Designing a minibinder against a DUF1990 protein

The target is a DUF1990 domain-containing protein from Agromyces, and the sequence used here may represent a single domain of it.

Target sequence: MRSEDDTPPSLLDGVRPTAGFDTSEVVRVIGEGDELWHRAAVDLLRWRVKTRSGFRVPGGAVATPGARLIVRAGILAWSVPEPVEVVAVVDEPSRVGFAYATRAGHPLDGEEAFVLDRTADGVIALTIRSRSRAAAYGPWRRAYPLLRIAQRVTRWRYLHALR

The starting design is a minibinder of 74 residues: MSRRPLLSEAQLAELEAGFDEAEEEHGEAAVESFYRFVTSLIAVVGRLAGLSEAEIRREQRRFRRVLERWKRRR

A model of the two together, with the target as the first chain:
Amino acid sequence: MRSEDDTPPSLLDGVRPTAGFDTSEVVRVIGEGDELWHRAAVDLLRWRVKTRSGFRVPGGAVATPGARLIVRAGILAWSVPEPVEVVAVVDEPSRVGFAYATRAGHPLDGEEAFVLDRTADGVIALTIRSRSRAAAYGPWRRAYPLLRIAQRVTRWRYLHALR
Amino acid sequence: MSRRPLLSEAQLAELEAGFDEAEEEHGEAAVESFYRFVTSLIAVVGRLAGLSEAEIRREQRRFRRVLERWKRRR
């Protein structure tokens, strides 16, 4: 039997090594308490992990399932379009997050997720998960070996974006 | 620990093809943007890999020569 749907589980829930892809999961405790939680949850759903980390997202964007947008990776001298689609959202009292997948034109092929969790004691952690490989097309795909390593710096920025 | 160049000759050839694709999409401004993007990535990756600033500049010069070669062919 052949399966065309050997899709890994949603990144909102976890990530496991996947043949042909680079995977990552990083976590940081960002603080505690209701004030931070409500602010961070709103910020997360409004793409502020990305916009505080050197990316541009269309103004007013909110992570909703099926939303399609172009995120632009731009620091001063260069801008790279990153077409994406939000594929999952969670918005619960102790867990807020979303995952997005790349679309044609993105330098990478894969998914990325941002998840906030809050413990009963009010401790708040941000988790960043990804699963990616080089895109099949476009000039930016040709920089993938460098992009893999630069993604580590970007993930560090993400972890600090919501405080 | 690695002493090999950050980019192999094959990887540099792939990047050269990226200039063609960038020009096709958005012209000379996109070529310059791609060049600056990759040049910045070399610095970031080089530092993570433990290269000295001199070694990073050497790798960036390798990539600049690729751009210069590409411009001559056009």

The site centers on a helical stretch of the target from P139 to V153, largely hydrophobic but including the charged R141 and R142. Beside it lie the strand residues W78, S79 and V80. The binder's first helix runs along target residues G138 to P145, while its second meets both the helical stretch and the strand. All structures and binding effects described here come from computation, not from measurement. Each variant is built on, and compared with, the best design so far, called the incumbent.

The first variant is L41→Y, in the binder's second helix, where leucine rests against target L146 and L147. The replacement likely leaves complex formation about unchanged. Tyrosine keeps both contacts, reaches target V80 and hydrogen-bonds to E82. Elsewhere, binder T39 and L48 meet target W78 and R157, while binder L6 leaves L146. Added contacts evidently need not add up to a gain, and leucine stays.

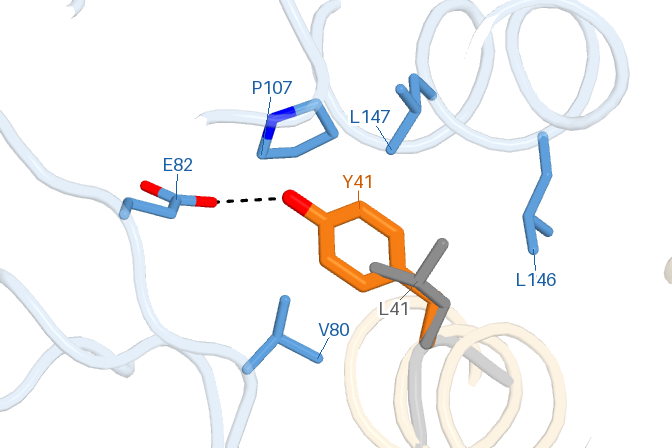
L41→Y among target V80, E82, L146 and L147, with the old binder laid onto the new pose, the old side chain gray, the new one orange and target residues blue. The close-ups each come from a single predicted structure, whose polar contacts are dashed; only those that persist from model to model count as bonds in the text.

Binder L15, in the first helix, touches target A143. Upon L15→D, the complex is predicted to form less readily. The variant cannot be placed on the target with confidence. A plausible reason is the cost of taking a carboxylate out of water and setting it against a methyl group.

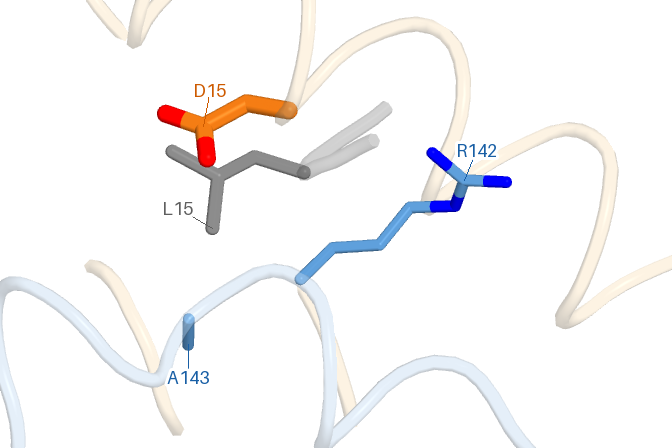
L15→D beside target R142 and A143.

L15→A trims the same leucine, the partner of target A143, to a methyl group. The binding outlook is likely neutral. Alanine makes no lasting target contact, and binder L6 loses target L146. The leucine's contact thus seems dispensable, which suggests that aspartate suffers from its charge or its poorer fit to a helix. The incumbent is unchanged.

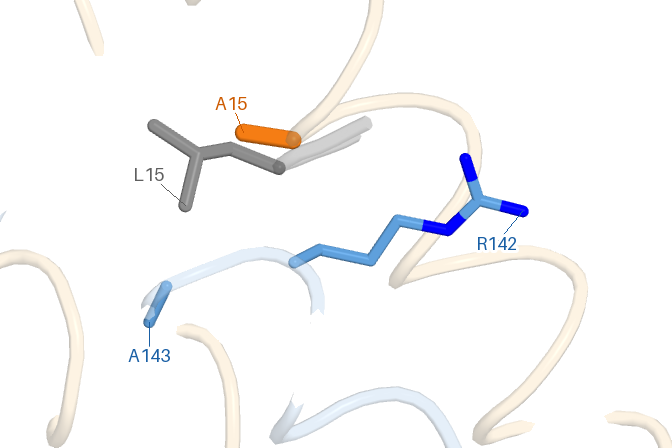
L15→A beside target R142 and A143.

A22→L/F34→P alters both binder helices: A22 in the first touches target P139, and F34 in the second lies against P139 and W140. The prediction is a worse binder, with no reliable bound arrangement. Proline removes an aromatic ring and tends to disrupt a helix, while leucine may crowd P139, but their effects cannot be separated here.

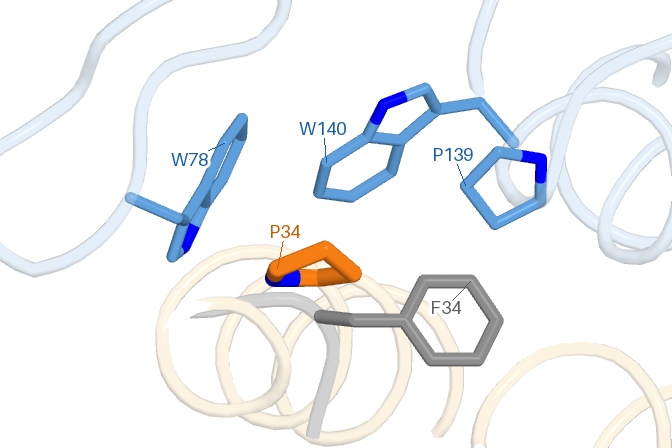
F34→P near target W78, P139 and W140, with the variant laid onto the earlier design's pose.

F34→I replaces only the ring that meets target P139 and W140. It likely disfavors complex formation, and no clear binding position emerges. Since isoleucine is also hydrophobic, this position appears to need more than oiliness. A flat aromatic face probably suits the proline and tryptophan rings better than a short, branched side chain does.

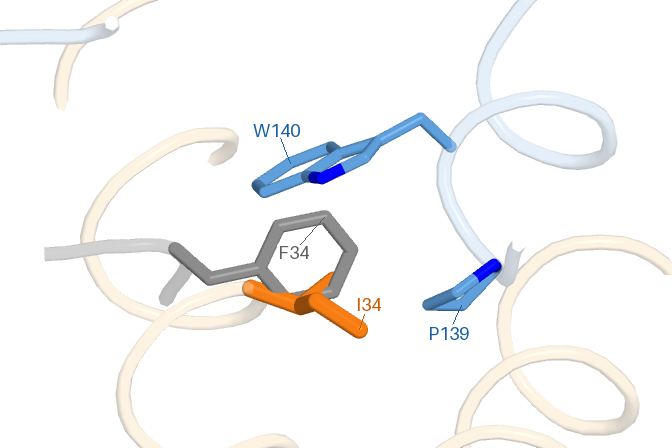
F34→I beside target P139 and W140.

Binder G18, in the first helix, only grazes target P139 and R142. With G18→Y, the modelled complex forms less readily, and its geometry is uncertain. Glycine may let the helix approach the target closely, leaving too little room for a ring. Sparse contact does not necessarily mean empty space.

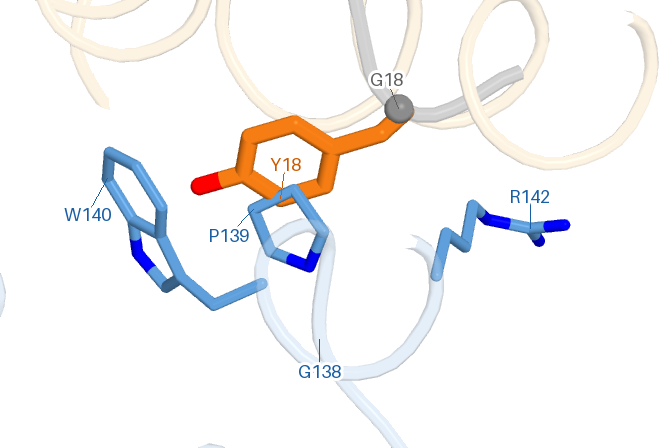
G18→Y near target G138, P139, W140 and R142, with the variant laid onto the earlier design's pose.

L41→M returns to the leucine that sits on target L146 and L147. Essentially no change in binding is predicted, although methionine only brushes target L146 and A150. Taken with the tyrosine variant, this suggests that the position tolerates several large, mostly nonpolar side chains. The starting design remains the incumbent.

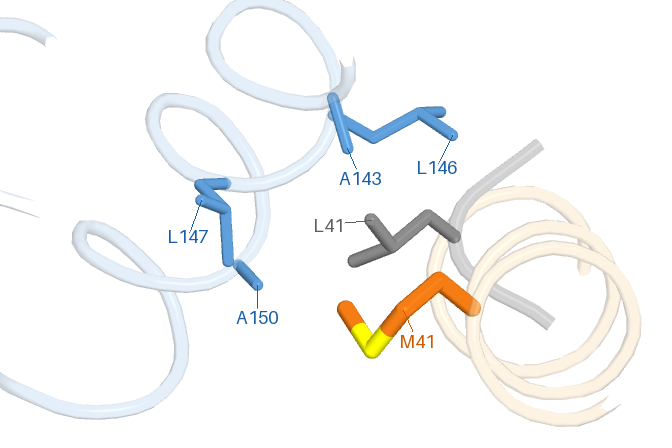
L41→M among target A143, L146, L147 and A150.

E21→D/E23→A changes two glutamates in the first helix. E21 touches target G138 and forms salt bridges with R141 and R142, whereas E23 has no consistent target partner. The pair likely favors complex formation, and the variant becomes the incumbent. D21 keeps the glutamate's contacts and adds target P139, while A23 stays off the interface. Binder E14 now also leans on R142, though binder L6 and Q11 lose target L146 and P145. The shorter acid may allow a snugger fit, but this variant alone cannot assign the credit.

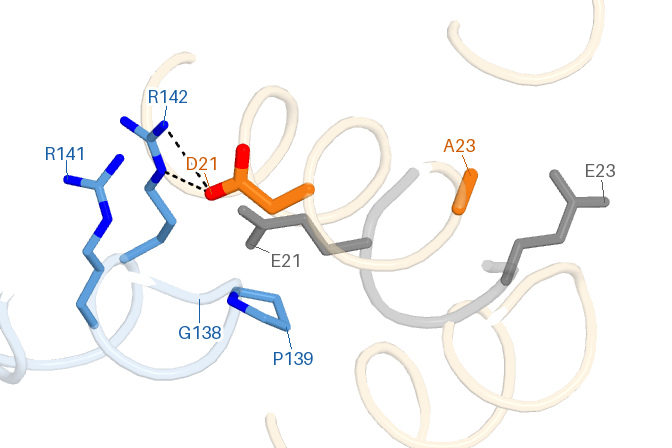
E21→D/E23→A with target G138, P139, R141 and R142.

G18→S/L41→F replaces the glycine near target P139 and R142 along with the leucine on L146 and L147. The complex is computed to form far less readily, and the binder finds no dependable placement. Position 41 has accepted an aromatic ring before, so suspicion falls on the loss of glycine. Neither replacement is tested alone, however, and phenylalanine or the combination could be responsible.

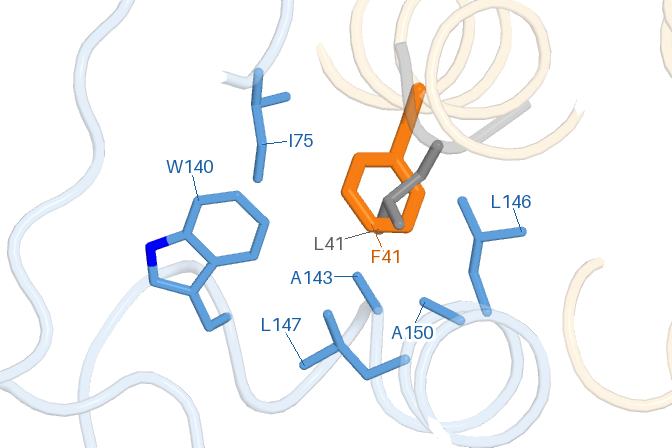
L41→F among target I75, W140, A143, L146, L147 and A150.

F37→R puts a charged side chain in the second helix, where the incumbent's phenylalanine contacts target V80, W140 and L147. The predicted binding outlook is strongly positive, and the replacement is carried forward. R37 lies against target W78 and W140 and hydrogen-bonds to the backbone of S79, while binder V38 gains contact with W140. Arginine probably suits this spot because its flat, cationic end can interact with tryptophan rings while donating a hydrogen bond to the strand.

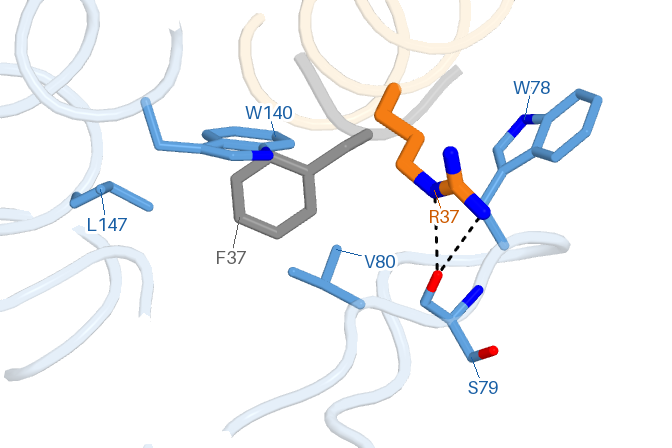
F37→R among target W78, S79, V80, W140 and L147.

H26→E changes a first-helix residue that has no persistent contact with the target. The result is a better predicted binder and a new incumbent. Glutamate makes no steady contact either, so the contacts do not explain the gain. Longer-range attraction to the target's arginines is one possibility.

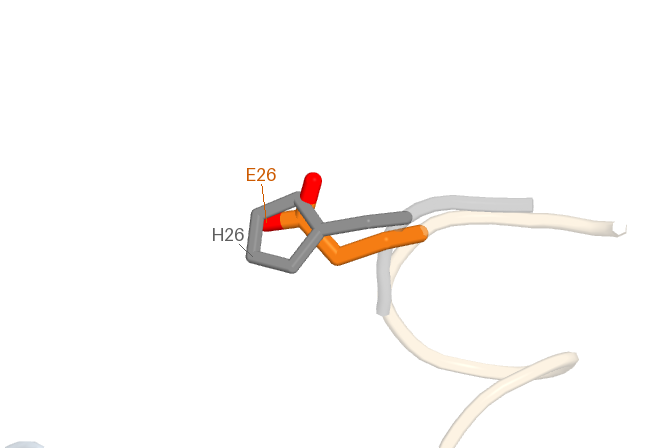
H26→E, with no target residue close enough to be drawn.

E14→W replaces a first-helix glutamate that lies along target R142 and forms a salt bridge with it. This likely disfavors complex formation by a wide margin. Tryptophan touches R142 and P145 and hydrogen-bonds to the R142 backbone, but the salt bridge is gone and the binder shifts. Its second helix gains contacts with target W78 and V80, while binder L15, D21 and F34 part from target A143, G138 and W140, respectively. The new contacts apparently cannot repay the lost charge pair and the disturbed fit.

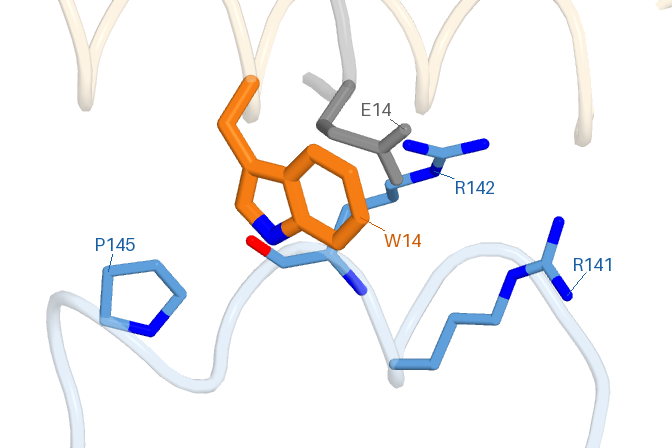
E14→W beside target R141, R142 and P145.

Binder L7, in the loop before the first helix, touches target L146, and binder L15 touches A143. Upon L7→W/L15→W, the complex is expected to form far less readily, and no trustworthy bound structure results. The bulky rings may hold the binder away from the target helix, though either one alone could be the cause.

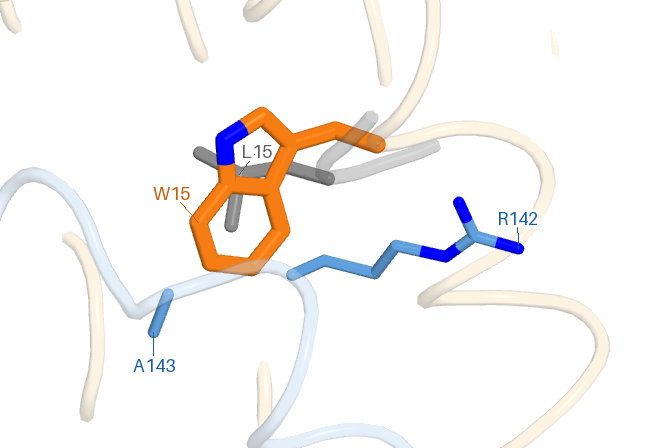
L15→W beside target R142 and A143.

E25→M alters a first-helix residue that only skims target G138 and P139. The outlook for binding is likely neutral. Methionine settles against G138, but glycine offers little surface to bury, which may be why the contact brings no evident benefit. The incumbent keeps E25.

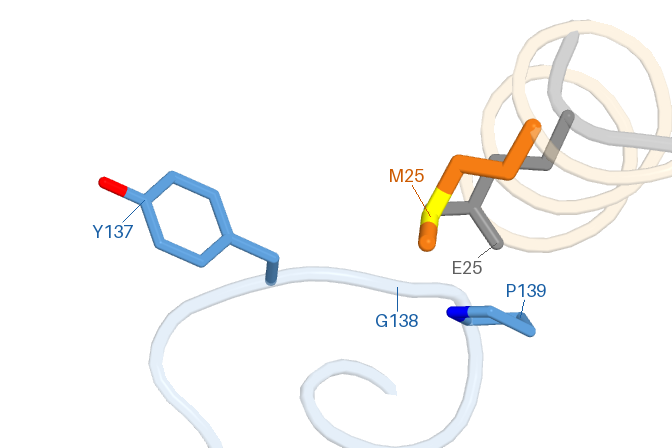
E25→M near target Y137, G138 and P139.

A22→F enlarges the alanine that sits against target P139. The model indicates a far worse binder. Phenylalanine reaches P139 and W140, and binder I42 meets target L146, but binder F34 loses P139, L15 loses A143 and D21 loses G138. The ring seems to wedge into a close fit and displace its neighbors. The earlier variant containing A22→L is consistent with this reading, although it also carries a proline.

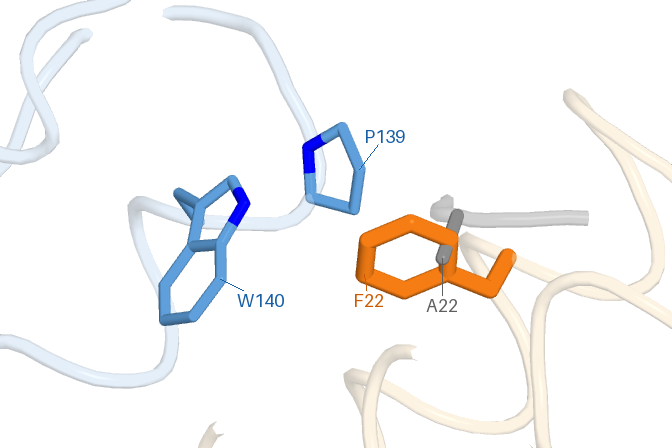
A22→F beside target P139 and W140.

D21→E restores the original glutamate where aspartate touches target G138 and P139 and pairs with R141 and R142. The reversal likely disfavors complex formation, so aspartate stays. Glutamate has the same partners, leaving the difference unexplained by contacts, though a shorter side chain may give up less freedom on binding. Because A23 is retained, this comparison supports a contribution from D21 itself to the earlier paired gain.

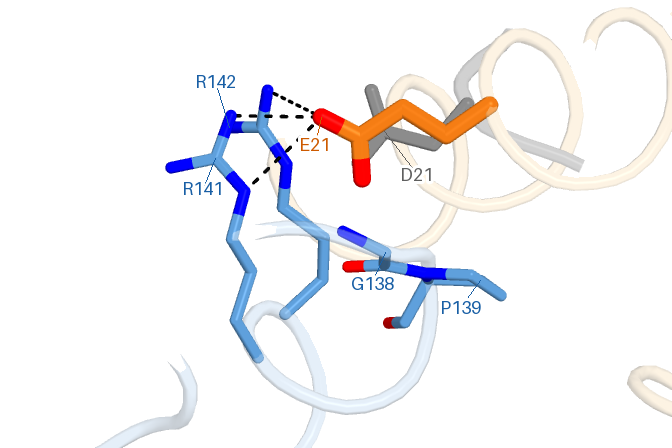
D21→E with target G138, P139, R141 and R142.

The best design overall carries E21→D/E23→A/H26→E/F37→R. It is predicted to bind far better than the starting design, and its interface is modelled with confidence.

Final sequence: MSRRPLLSEAQLAELEAGFDDAAEEEGEAAVESFYRRVTSLIAVVGRLAGLSEAEIRREQRRFRRVLERWKRRR

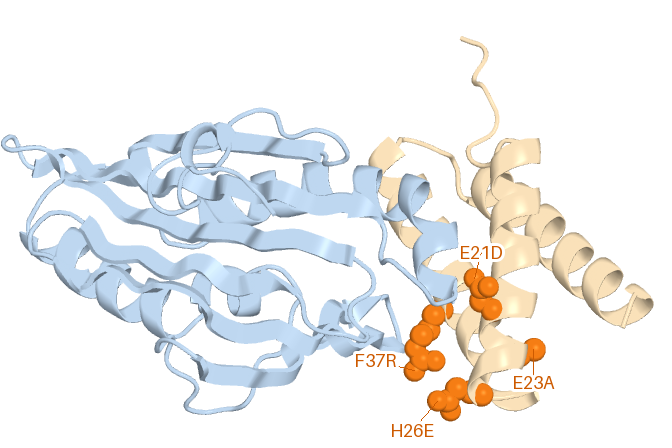
The whole final complex, with the target pale blue, the binder pale orange and the side chains that differ from the start shown as orange spheres.

For this target, the predictions favor acidic side chains on the binder's first helix: glutamate at 14 facing target R142, and aspartate in preference to glutamate at 21, facing R141 and R142. On the second helix they favor phenylalanine at 34, against target P139 and W140, and arginine at 37, where it can meet W78, W140 and the S79 backbone. Nonpolar binder residues L7, L41, V45 and L48 cover the target's hydrophobic surface from L146 to V153, with some latitude at position 41. Glutamate is also preferred to histidine at binder position 26, despite lacking a direct partner.

The predictions also favor keeping the binder small near target P139, with glycine at 18 and alanine at 22, and using leucine or alanine at 15. They argue against an acid at 15, against giving up the ring at 34, and against bulky aromatics at 14, 18 or 22, where extra local contact can come at the expense of the fit across the whole interface.